User: How does this nanobody sit on its target, a nucleotidyltransferase domain-containing protein from an Archaeoglobi archaeon?

Target: MQENLSEVKKKAEVLKKELEAKGFRIASVYLYGSHARGNWLKTSDIDLIIISDDFEGLKFLRRLDVVNEIIWRKNLGNLEVLPLTASEVEKEESAVIRDAKKYWKRIL

Starting nanobody: QVQLQESGGGLVQAGGSLRLSCAASGSVSSRYSMTWYRQAPGKQREWVATMGFRGYLNYASSVEGRFTLSRDNAKNTVYLQMNSLKPEDTAVYYCNLFTPDGDYWGQGTQVTVSS

In silico complex, binder last:
């Protein structure tokens, strides 16, 4: 994890710039995931939450399509990204979001 | 379904100006992002400028200060005003319209800047 933090930040910055080029203002990016749960079975995955209010009005699968196309095209590796609005994160209606927020770390 | 048509390209002397238009027709969402890209022969496509969903503007450093985005909502058209053109601005310019329901590309318009 510590060795990968600088690499994770670089990948997140590339993703942020590509999303900004598509018109999404990025409020913040958080690292979360398996380290908080002790689950090493997915050690190659990097779990991110990307927060932008410009996701408002886009269905979640549409947001995933956008993000995953960038990850593929820019060769960003094994990023697993939740593209959410600030309101969706604050409401905490999902167990995934609630669990992520216990241990997440802002990286952008 | 949405169709995009770029226009306004042409041949211009260095230091001159052109205004490109990207006109959207069809069932256009009221919420969209519009982006200009350009591609010179033998080079990768390059991001130029973006008008975001709420109208914020973002420019590549190579064009900032020389290029200006504007919009006419009544015509569903976004303009790229290109001033102080340089030979290195020579490229095919493409517009991309991103909406909640789809991602649309125009066919491109050629801009050639002579020295």
């Amino acid at each position: 994890m510590q060795e990968n933090l600088s690499e994770v930040k670089k990948k997140a910055e590339v993703l942020k710039k590509e999303l900004e080029a598509k018109g999404f203002r990025i409020a913040s990016v958080y690292l979360y995931g398996s380290h908080a749960r002790g689950n090493w079975l997915k050690t190659s995955d990097i779990d991110l939450i990307i927060i932008s209010d410009d996701f408002e009005g886009l269905k979640f699968l549409r947001r995933l399509d956008v993000v995953n196309e960038i990850i593929w095209r820019k060769n960003l590796g094994n990023l697993e990204v939740l593209p959410l609005t600030a309101s969706e994160v604050e409401k905490e209606e999902s167990a995934v979001i609630r669990d992520a927020k216990k241990y997440w770390k802002r990286i952008l | 379904q949405v169709q995009l048509q770029e226009s306004g390209g042409g041949l211009v002397q260095a230091g001159g100006s052109l205004r490109l238009s990207c006109a959207a027709s069809g069932s256009v969402s009221s919420r969209y992002s519009m982006t200009w890209y350009r591609q010179a022969p033998g080079k990768q496509r390059e991001w130029v400028a973006t008008m975001g969903f709420r109208g914020y503007l973002n420019y590549a450093s190579s064009v900032e200060g020389r290029f200006t985005l504007s919009r006419d909502n009544a015509k569903n058209t976004v303009y790229l005003q290109m001033n102080s053109l340089k030979p290195e601005d020579t490229a095919v310019y493409y517009c991309n319209l991103f909406t909640p329901d789809g991602d649309y590309w125009g066919q491109g318009t050629q801009v050639t800047v002579s020295s």

Model: The structures and binding outcomes here are all computed, with none measured in a lab. Numbering is sequential along each chain and follows no antibody scheme.

In CDR1, the binder's Arg31, Ser33 and Thr35 hydrogen-bond to the backbone of the target's Glu56, Lys22 and Ala21, respectively. Framework Trp47 and CDR2's Thr50 rest against that alanine, and Thr50 also bonds to its backbone. CDR2's Phe53 and Tyr56 cover the target loop that begins at Gly23. From CDR3, Phe98 lies against the target's Phe24, Leu58, Arg62 and Val66, while the backbone of Thr99 and Pro100 bonds to Arg62.

Each step is compared with the incumbent, the best design so far.

User: The first step makes S33R and N58M. Ser33 bonds to the target's Lys22 backbone, and the binder's Asn58 grazes the target's Glu20. What is the expected outcome?

Model: Binding is likely impaired, so the start remains the incumbent. No reliable pose emerges. Arginine may be too long for a spot so near the target's backbone, but the methionine could also be responsible.

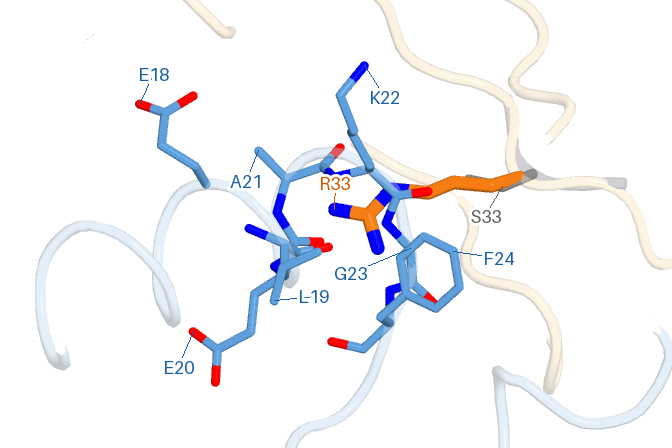
S33R overlaid on the earlier pose near the target's Ala21, Lys22 and Gly23, with the old side chain gray, the new one orange and target residues blue. Only one of the repeated predictions is pictured each time, with dashes for its possible hydrogen bonds; the text goes by what most predictions agree on, which may be fewer bonds.

User: Thr35 bonds to the target's Ala21 backbone, and Tyr56 lies on its Gly23 and Arg25. What do T35V and Y56R do?

Model: They sharply weaken predicted binding and are dropped. The complex cannot be placed with confidence. Valine lacks threonine's hydroxyl, and arginine would bring positive charge toward the target's Arg25; either might hurt.

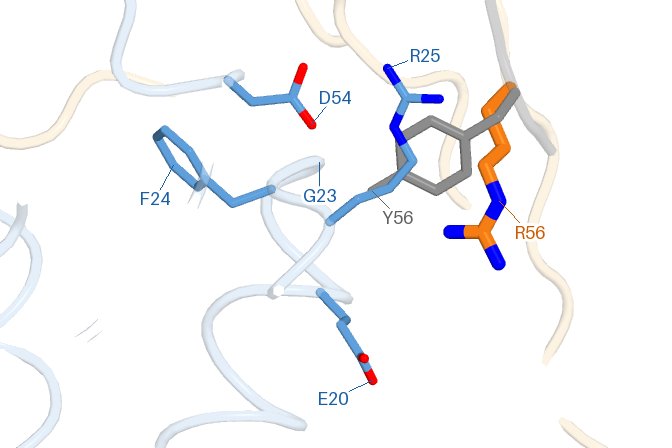
Y56R overlaid on the earlier pose, beside the target's Gly23 and Arg25.

User: Phe53 covers the target's Gly23, Phe24 and Asp54, and Thr99 bonds to its Arg62 through the backbone. Do F53H and T99Q help, or are they a liability?

Model: They are a predicted liability and are set aside. The pose is uncertain. Histidine's smaller, more polar ring may cover the patch poorly, though glutamine's share is unknown.

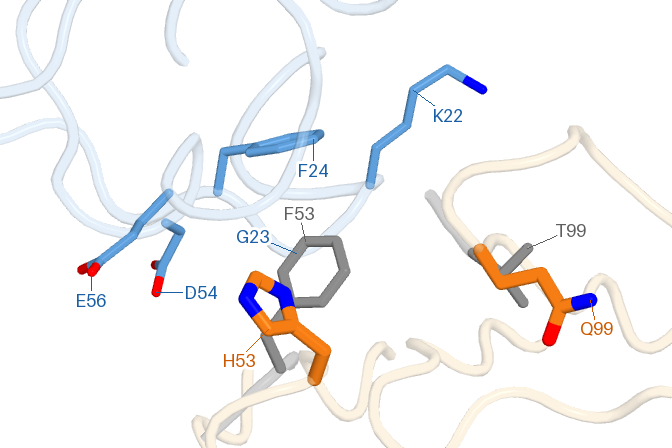
F53H and T99Q, with the target's Gly23, Phe24 and Asp54.

User: What is expected when F53W and Y56D replace both rings lying over the target's Gly23 loop?

Model: Binding is likely impaired, and the start holds. There is no dependable pose to inspect. Tryptophan may be too bulky, or aspartate may poorly replace tyrosine's packing.

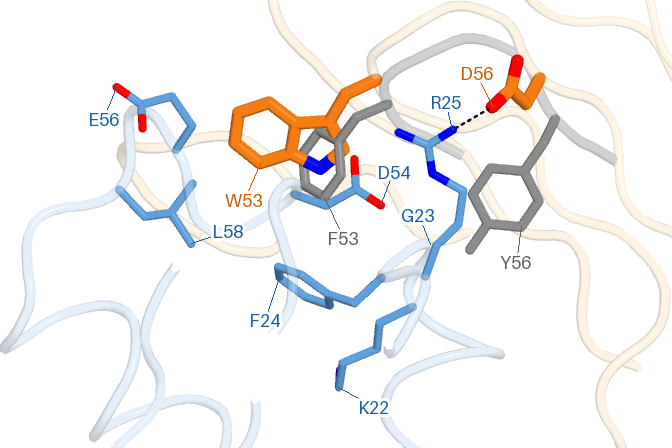
F53W and Y56D, with the target's Gly23, Phe24, Arg25 and Asp54.

User: CDR3's Gly102 only brushes the target's Arg62. What does G102D do?

Model: It strengthens predicted binding and gives a new incumbent. Asp102 hydrogen-bonds to Arg62 through its own backbone. Replacing flexible glycine may steady the loop, and negative charge should suit the nearby arginine, although this residue shows no salt bridge.

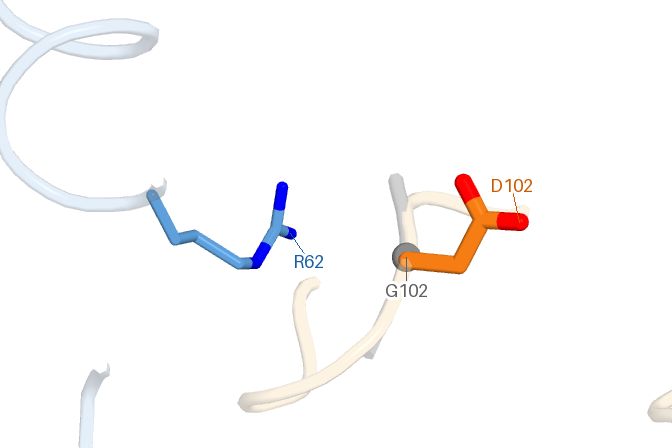
G102D beside the target's Arg62.

User: Tyr56 now rests on the target's Arg25, and Asp101 skims its Arg62. Are Y56F and D101E a gain or a liability?

Model: A liability in the predictions, so neither is kept. Phe56 still rests on Arg25 and Glu101 still skims Arg62, which leaves the decline unexplained.

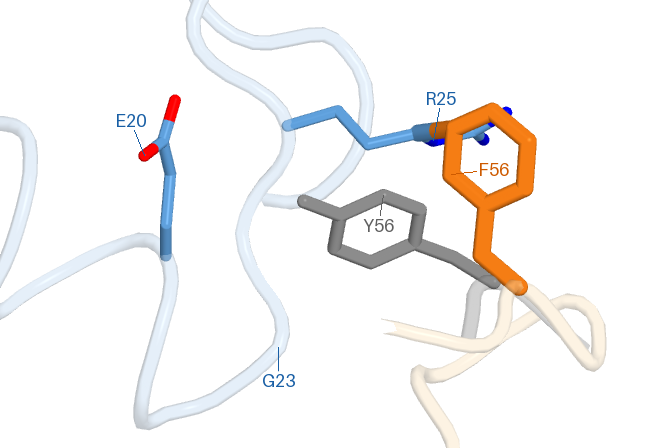
Y56F near the target's Glu20, Gly23 and Arg25.

User: Thr50 packs against and bonds to the target's Ala21, while Asn58 lightly touches its Glu20 and Ala21. What is the outlook for T50P with N58Q?

Model: Binding is likely much impaired, and the pair is discarded. No trustworthy pose forms. Proline removes the hydroxyl and could distort the binder's strand, but its effect cannot be separated from glutamine's.

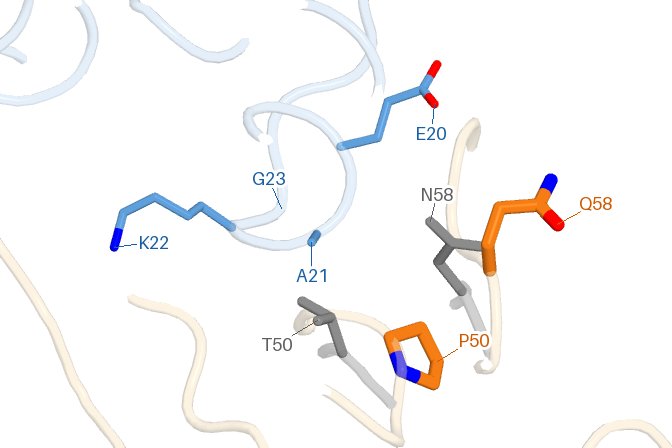
T50P and N58Q overlaid on the earlier pose, near the target's Glu20 and Ala21.

User: Arg31 bonds to the target's Glu56 backbone, and Asp101 is at the fringe of its Arg62. What do R31V and D101Q do?

Model: They greatly weaken predicted binding, so the incumbent stays. Val31 makes no lasting contact, Gln101 remains peripheral, and the binder's Arg54 loses a salt bridge to the target's Asp54. Valine may be too short to reach the target, and the binder also gives up a negative charge near Arg62.

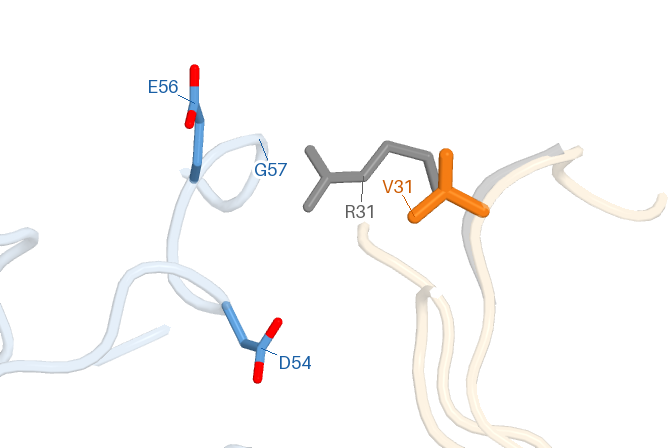
R31V with the target's Asp54, Glu56 and Gly57.

User: Tyr56 lies on the target's Arg25; Pro100 touches its Leu58 and makes a backbone bond to its Arg62. Do Y56N and P100S help or hurt?

Model: They improve predicted binding, and both join the incumbent. Asn56 stays on Arg25 and bonds to the target's Gly23 backbone, while the binder's Asn58 gains a bond to the Glu20 backbone. Ser100 keeps the Arg62 bond but leaves Leu58, and the binder's Arg54 loses its salt bridge to the target's Asp54. The added bonds to backbone may outweigh those losses, though neither mutation can be credited alone.

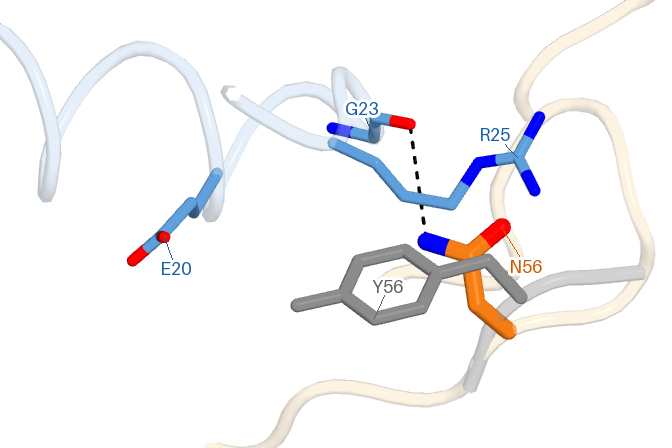
Y56N with the target's Glu20, Gly23 and Arg25.

User: What is expected from F53I alone, replacing the ring over the target's Gly23, Phe24 and Asp54?

Model: Binding is likely far worse, so Phe53 stays. Ile53 still touches Gly23 and Phe24 and forms a backbone-to-backbone bond with the target's Lys22, but no longer reaches Asp54. The binder's Asn58 settles against the target's Ala21, while Ser33, Trp47 and Thr50 lose their bonds to the target's backbone. The flat ring seems to position its neighbors in a way that a branched side chain cannot.

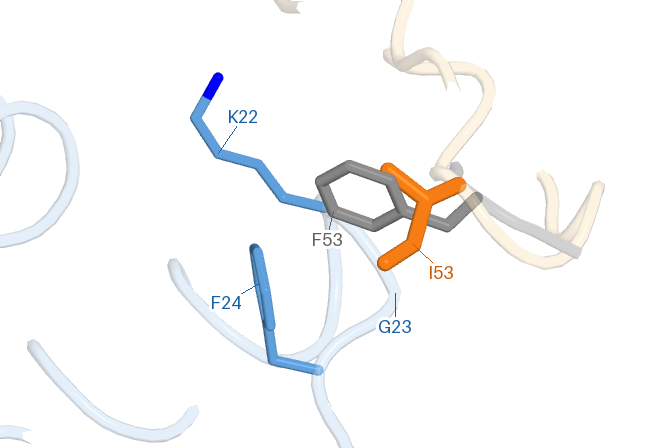
F53I by the target's Lys22, Gly23 and Phe24, with the old binder overlaid on the new pose.

User: Asp103 forms a salt bridge with the target's Arg62. What does D103T do?

Model: Nothing notable; predicted binding holds steady and the incumbent keeps Asp103. Thr103 hydrogen-bonds to Arg62, suggesting that a neutral polar partner can stand in for the charge.

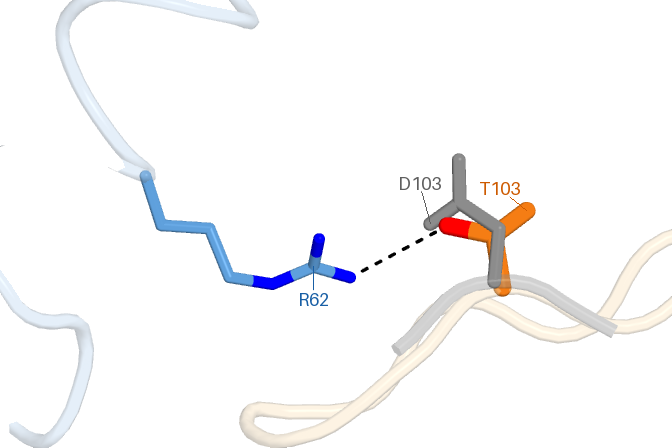
D103T beside the target's Arg62.

User: Thr50 holds the target's Ala21, and Asp102's backbone bonds to its Arg62. Are T50D and D102E an improvement or a liability?

Model: They are a large predicted liability and are not carried forward. Glu102 keeps the backbone bond, but the pose shifts. Asp50 forms a salt bridge with the target's Lys22, which Ser33 and Thr35 also engage, and the binder's Tyr37 bonds to the target's Glu69. Trp47 loses Ala21, and Ser33 loses the Lys22 backbone. The new charge pair may pull the binder out of a better arrangement.

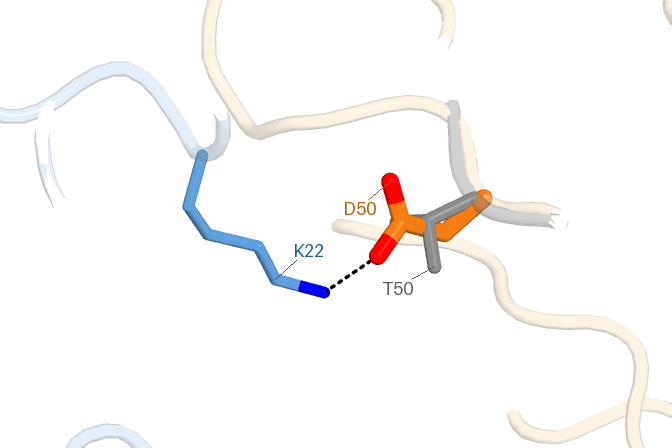
T50D by the target's Lys22, with the old binder overlaid on the new pose.

User: Phe53 covers the target's Gly23, Phe24 and Asp54, and Ser100's backbone bonds to its Arg62. What is the forecast for F53Y and S100T?

Model: Binding is likely much impaired, and both are dropped. The placement becomes unreliable. An added hydroxyl might crowd the patch, or threonine's branch might disturb CDR3.

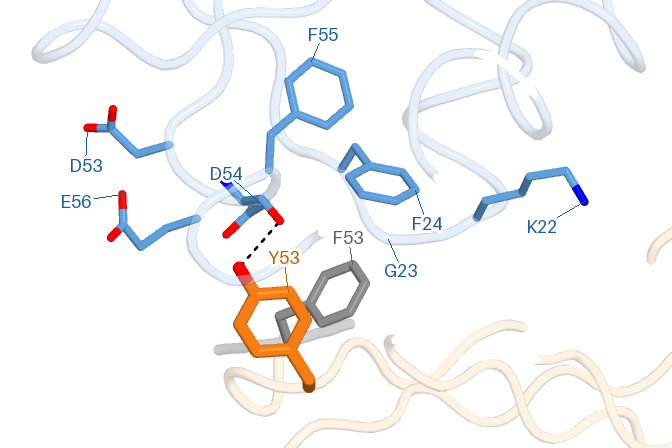
F53Y with the target's Gly23, Phe24 and Asp54.

User: The binder's Arg54 lies against the target's like-charged Arg25, and Asp103 pairs with the target's Arg62. What do R54E and D103Q do?

Model: They weaken predicted binding, leaving the incumbent unchanged. Glu54 still lies on Arg25 but sits near the target's negative Asp54, and Gln103 hardly reaches Arg62. The binder's Thr35 gains a bond to the Ala21 backbone, Asn58 loses its Glu20 bond, and Arg45 nears the target's Arg73. Reversing the charge may simply trade one repulsion for another, while the hold on Arg62 loosens.

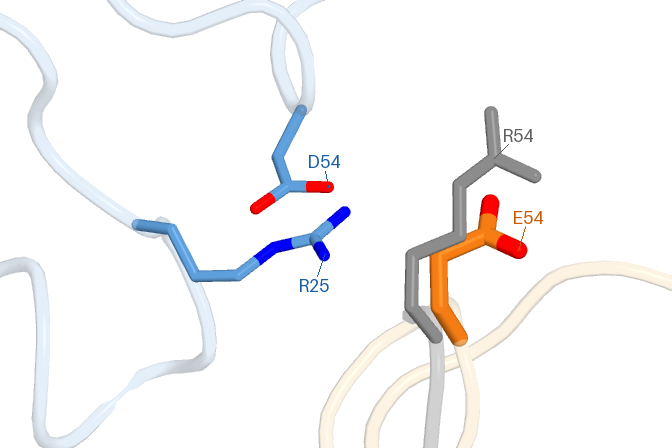
R54E with the target's Arg25 and Asp54.

User: Does R54K, at that same contact with the target's Arg25, help or hurt?

Model: Neither; it is predicted to be neutral and is not adopted. Lys54 rests on Arg25 without the close approach of like charges, so easing that alone appears to bring little.

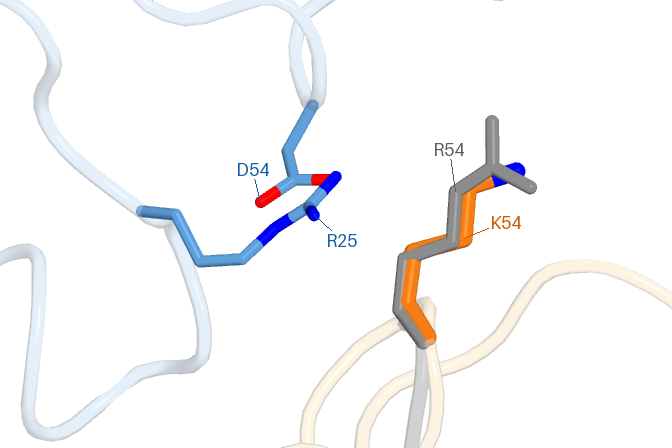
R54K with the target's Arg25 and Asp54.

User: Arg31 now has a salt bridge to the target's Asp54 and a bond to its Glu56 backbone, while the binder's Arg54 leans on the target's Arg25. What is expected from R31Y and R54G?

Model: Binding is likely improved, and this becomes the incumbent. Tyr31 bonds to the target's Asp54 backbone and lies across its Gly57 and Leu58. Gly54 scarcely meets Arg25. The ring's packing and the removal of a long, charged side chain could both contribute.

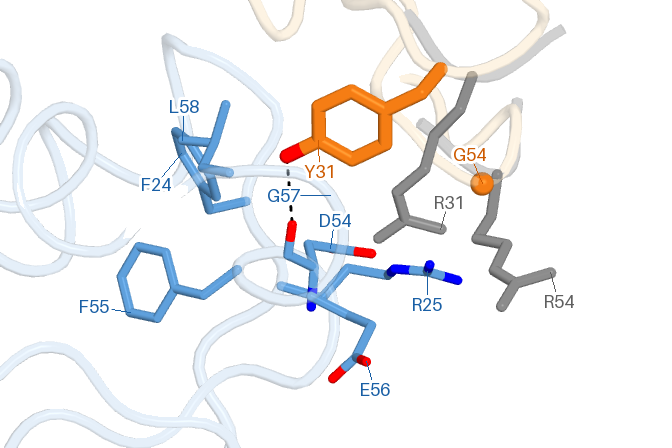
R31Y and R54G with the target's Arg25, Asp54, Gly57 and Leu58.

User: What do Y31D and G54Y do, replacing that ring on the target's Gly57 and Leu58 and the glycine near its Arg25?

Model: They severely weaken predicted binding and are discarded. Asp31 finds no stable contact, while Tyr54 packs against the target's Arg25 and Asp54. A short acid probably suits the acidic surroundings of position 31 poorly, and the new ring evidently does not compensate.

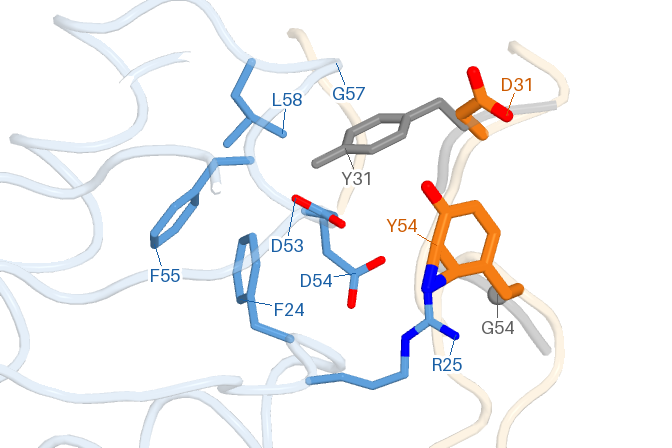
Y31D and G54Y with the target's Arg25, Asp54, Gly57 and Leu58.

User: Gly54 only grazes the target's Arg25, and Asp102 now only grazes its Arg62. Are G54R and D102G a benefit or a liability?

Model: A major predicted liability, so the incumbent stands. No convincing pose remains. Both restore starting residues, possibly bringing back repulsion near Arg25 and slack in CDR3.

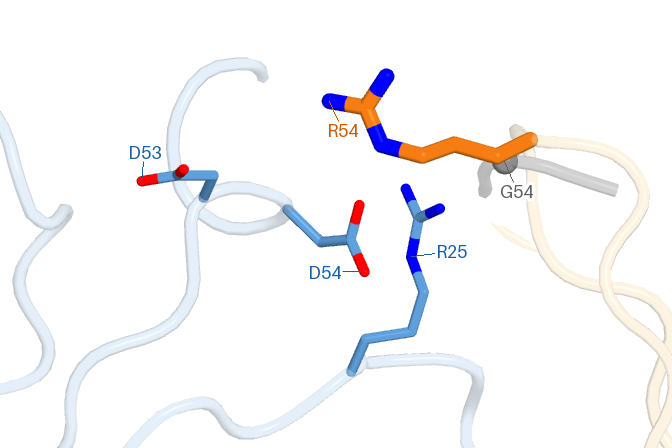
G54R overlaid on the earlier pose, near the target's Arg25, Asp53 and Asp54.

User: Which design comes out best?

Model: The one carrying R31Y, R54G, Y56N, P100S and G102D. It is predicted to bind far better than the start, with a confidently modelled interface.

Final nanobody: QVQLQESGGGLVQAGGSLRLSCAASGSVSSYYSMTWYRQAPGKQREWVATMGFGGNLNYASSVEGRFTLSRDNAKNTVYLQMNSLKPEDTAVYYCNLFTSDDDYWGQGTQVTVSS

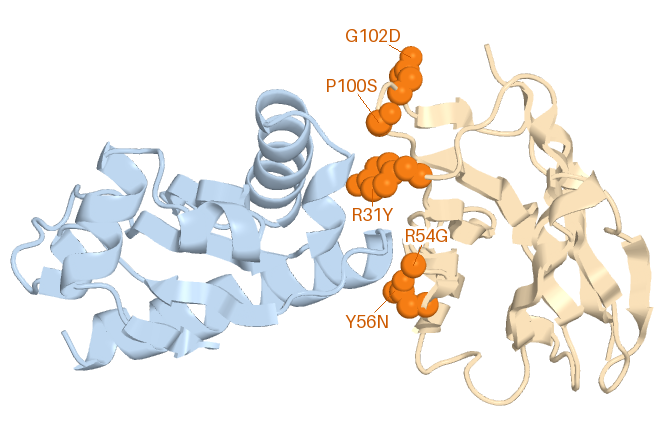
The final complex, with the target pale blue, the binder pale orange and side chains that differ from the start as orange spheres.

User: What does this target want from a binder?

Model: The predictions favor hydrogen bonds to the target's exposed backbone from Glu20 to Lys22, supplied by the binder's small polar Ser33, Thr50 and Asn58, together with Trp47. They also favor aromatic packing: Phe53 over the target's Gly23 and Phe24, and Tyr31 on its Gly57 and Leu58. Phe98, which is never varied, covers the target's Phe24, Leu58, Arg62 and Val66.

The target's Arg62 is best met by CDR3 backbone at positions 99 and 100, with aspartate rather than glycine at 102 and aspartate or threonine at 103. Near the target's Arg25, the favored binder has asparagine at 56 and glycine at 54.

The clearest thing to avoid is replacing Phe53: every variant that does so fares worse, although only isoleucine is tried alone. Paired mutations also caution against valine or aspartate at 31, proline or aspartate at 50, and long side chains at 33 or 58. A new salt bridge is unlikely to pay if it costs the bonds to the target's backbone.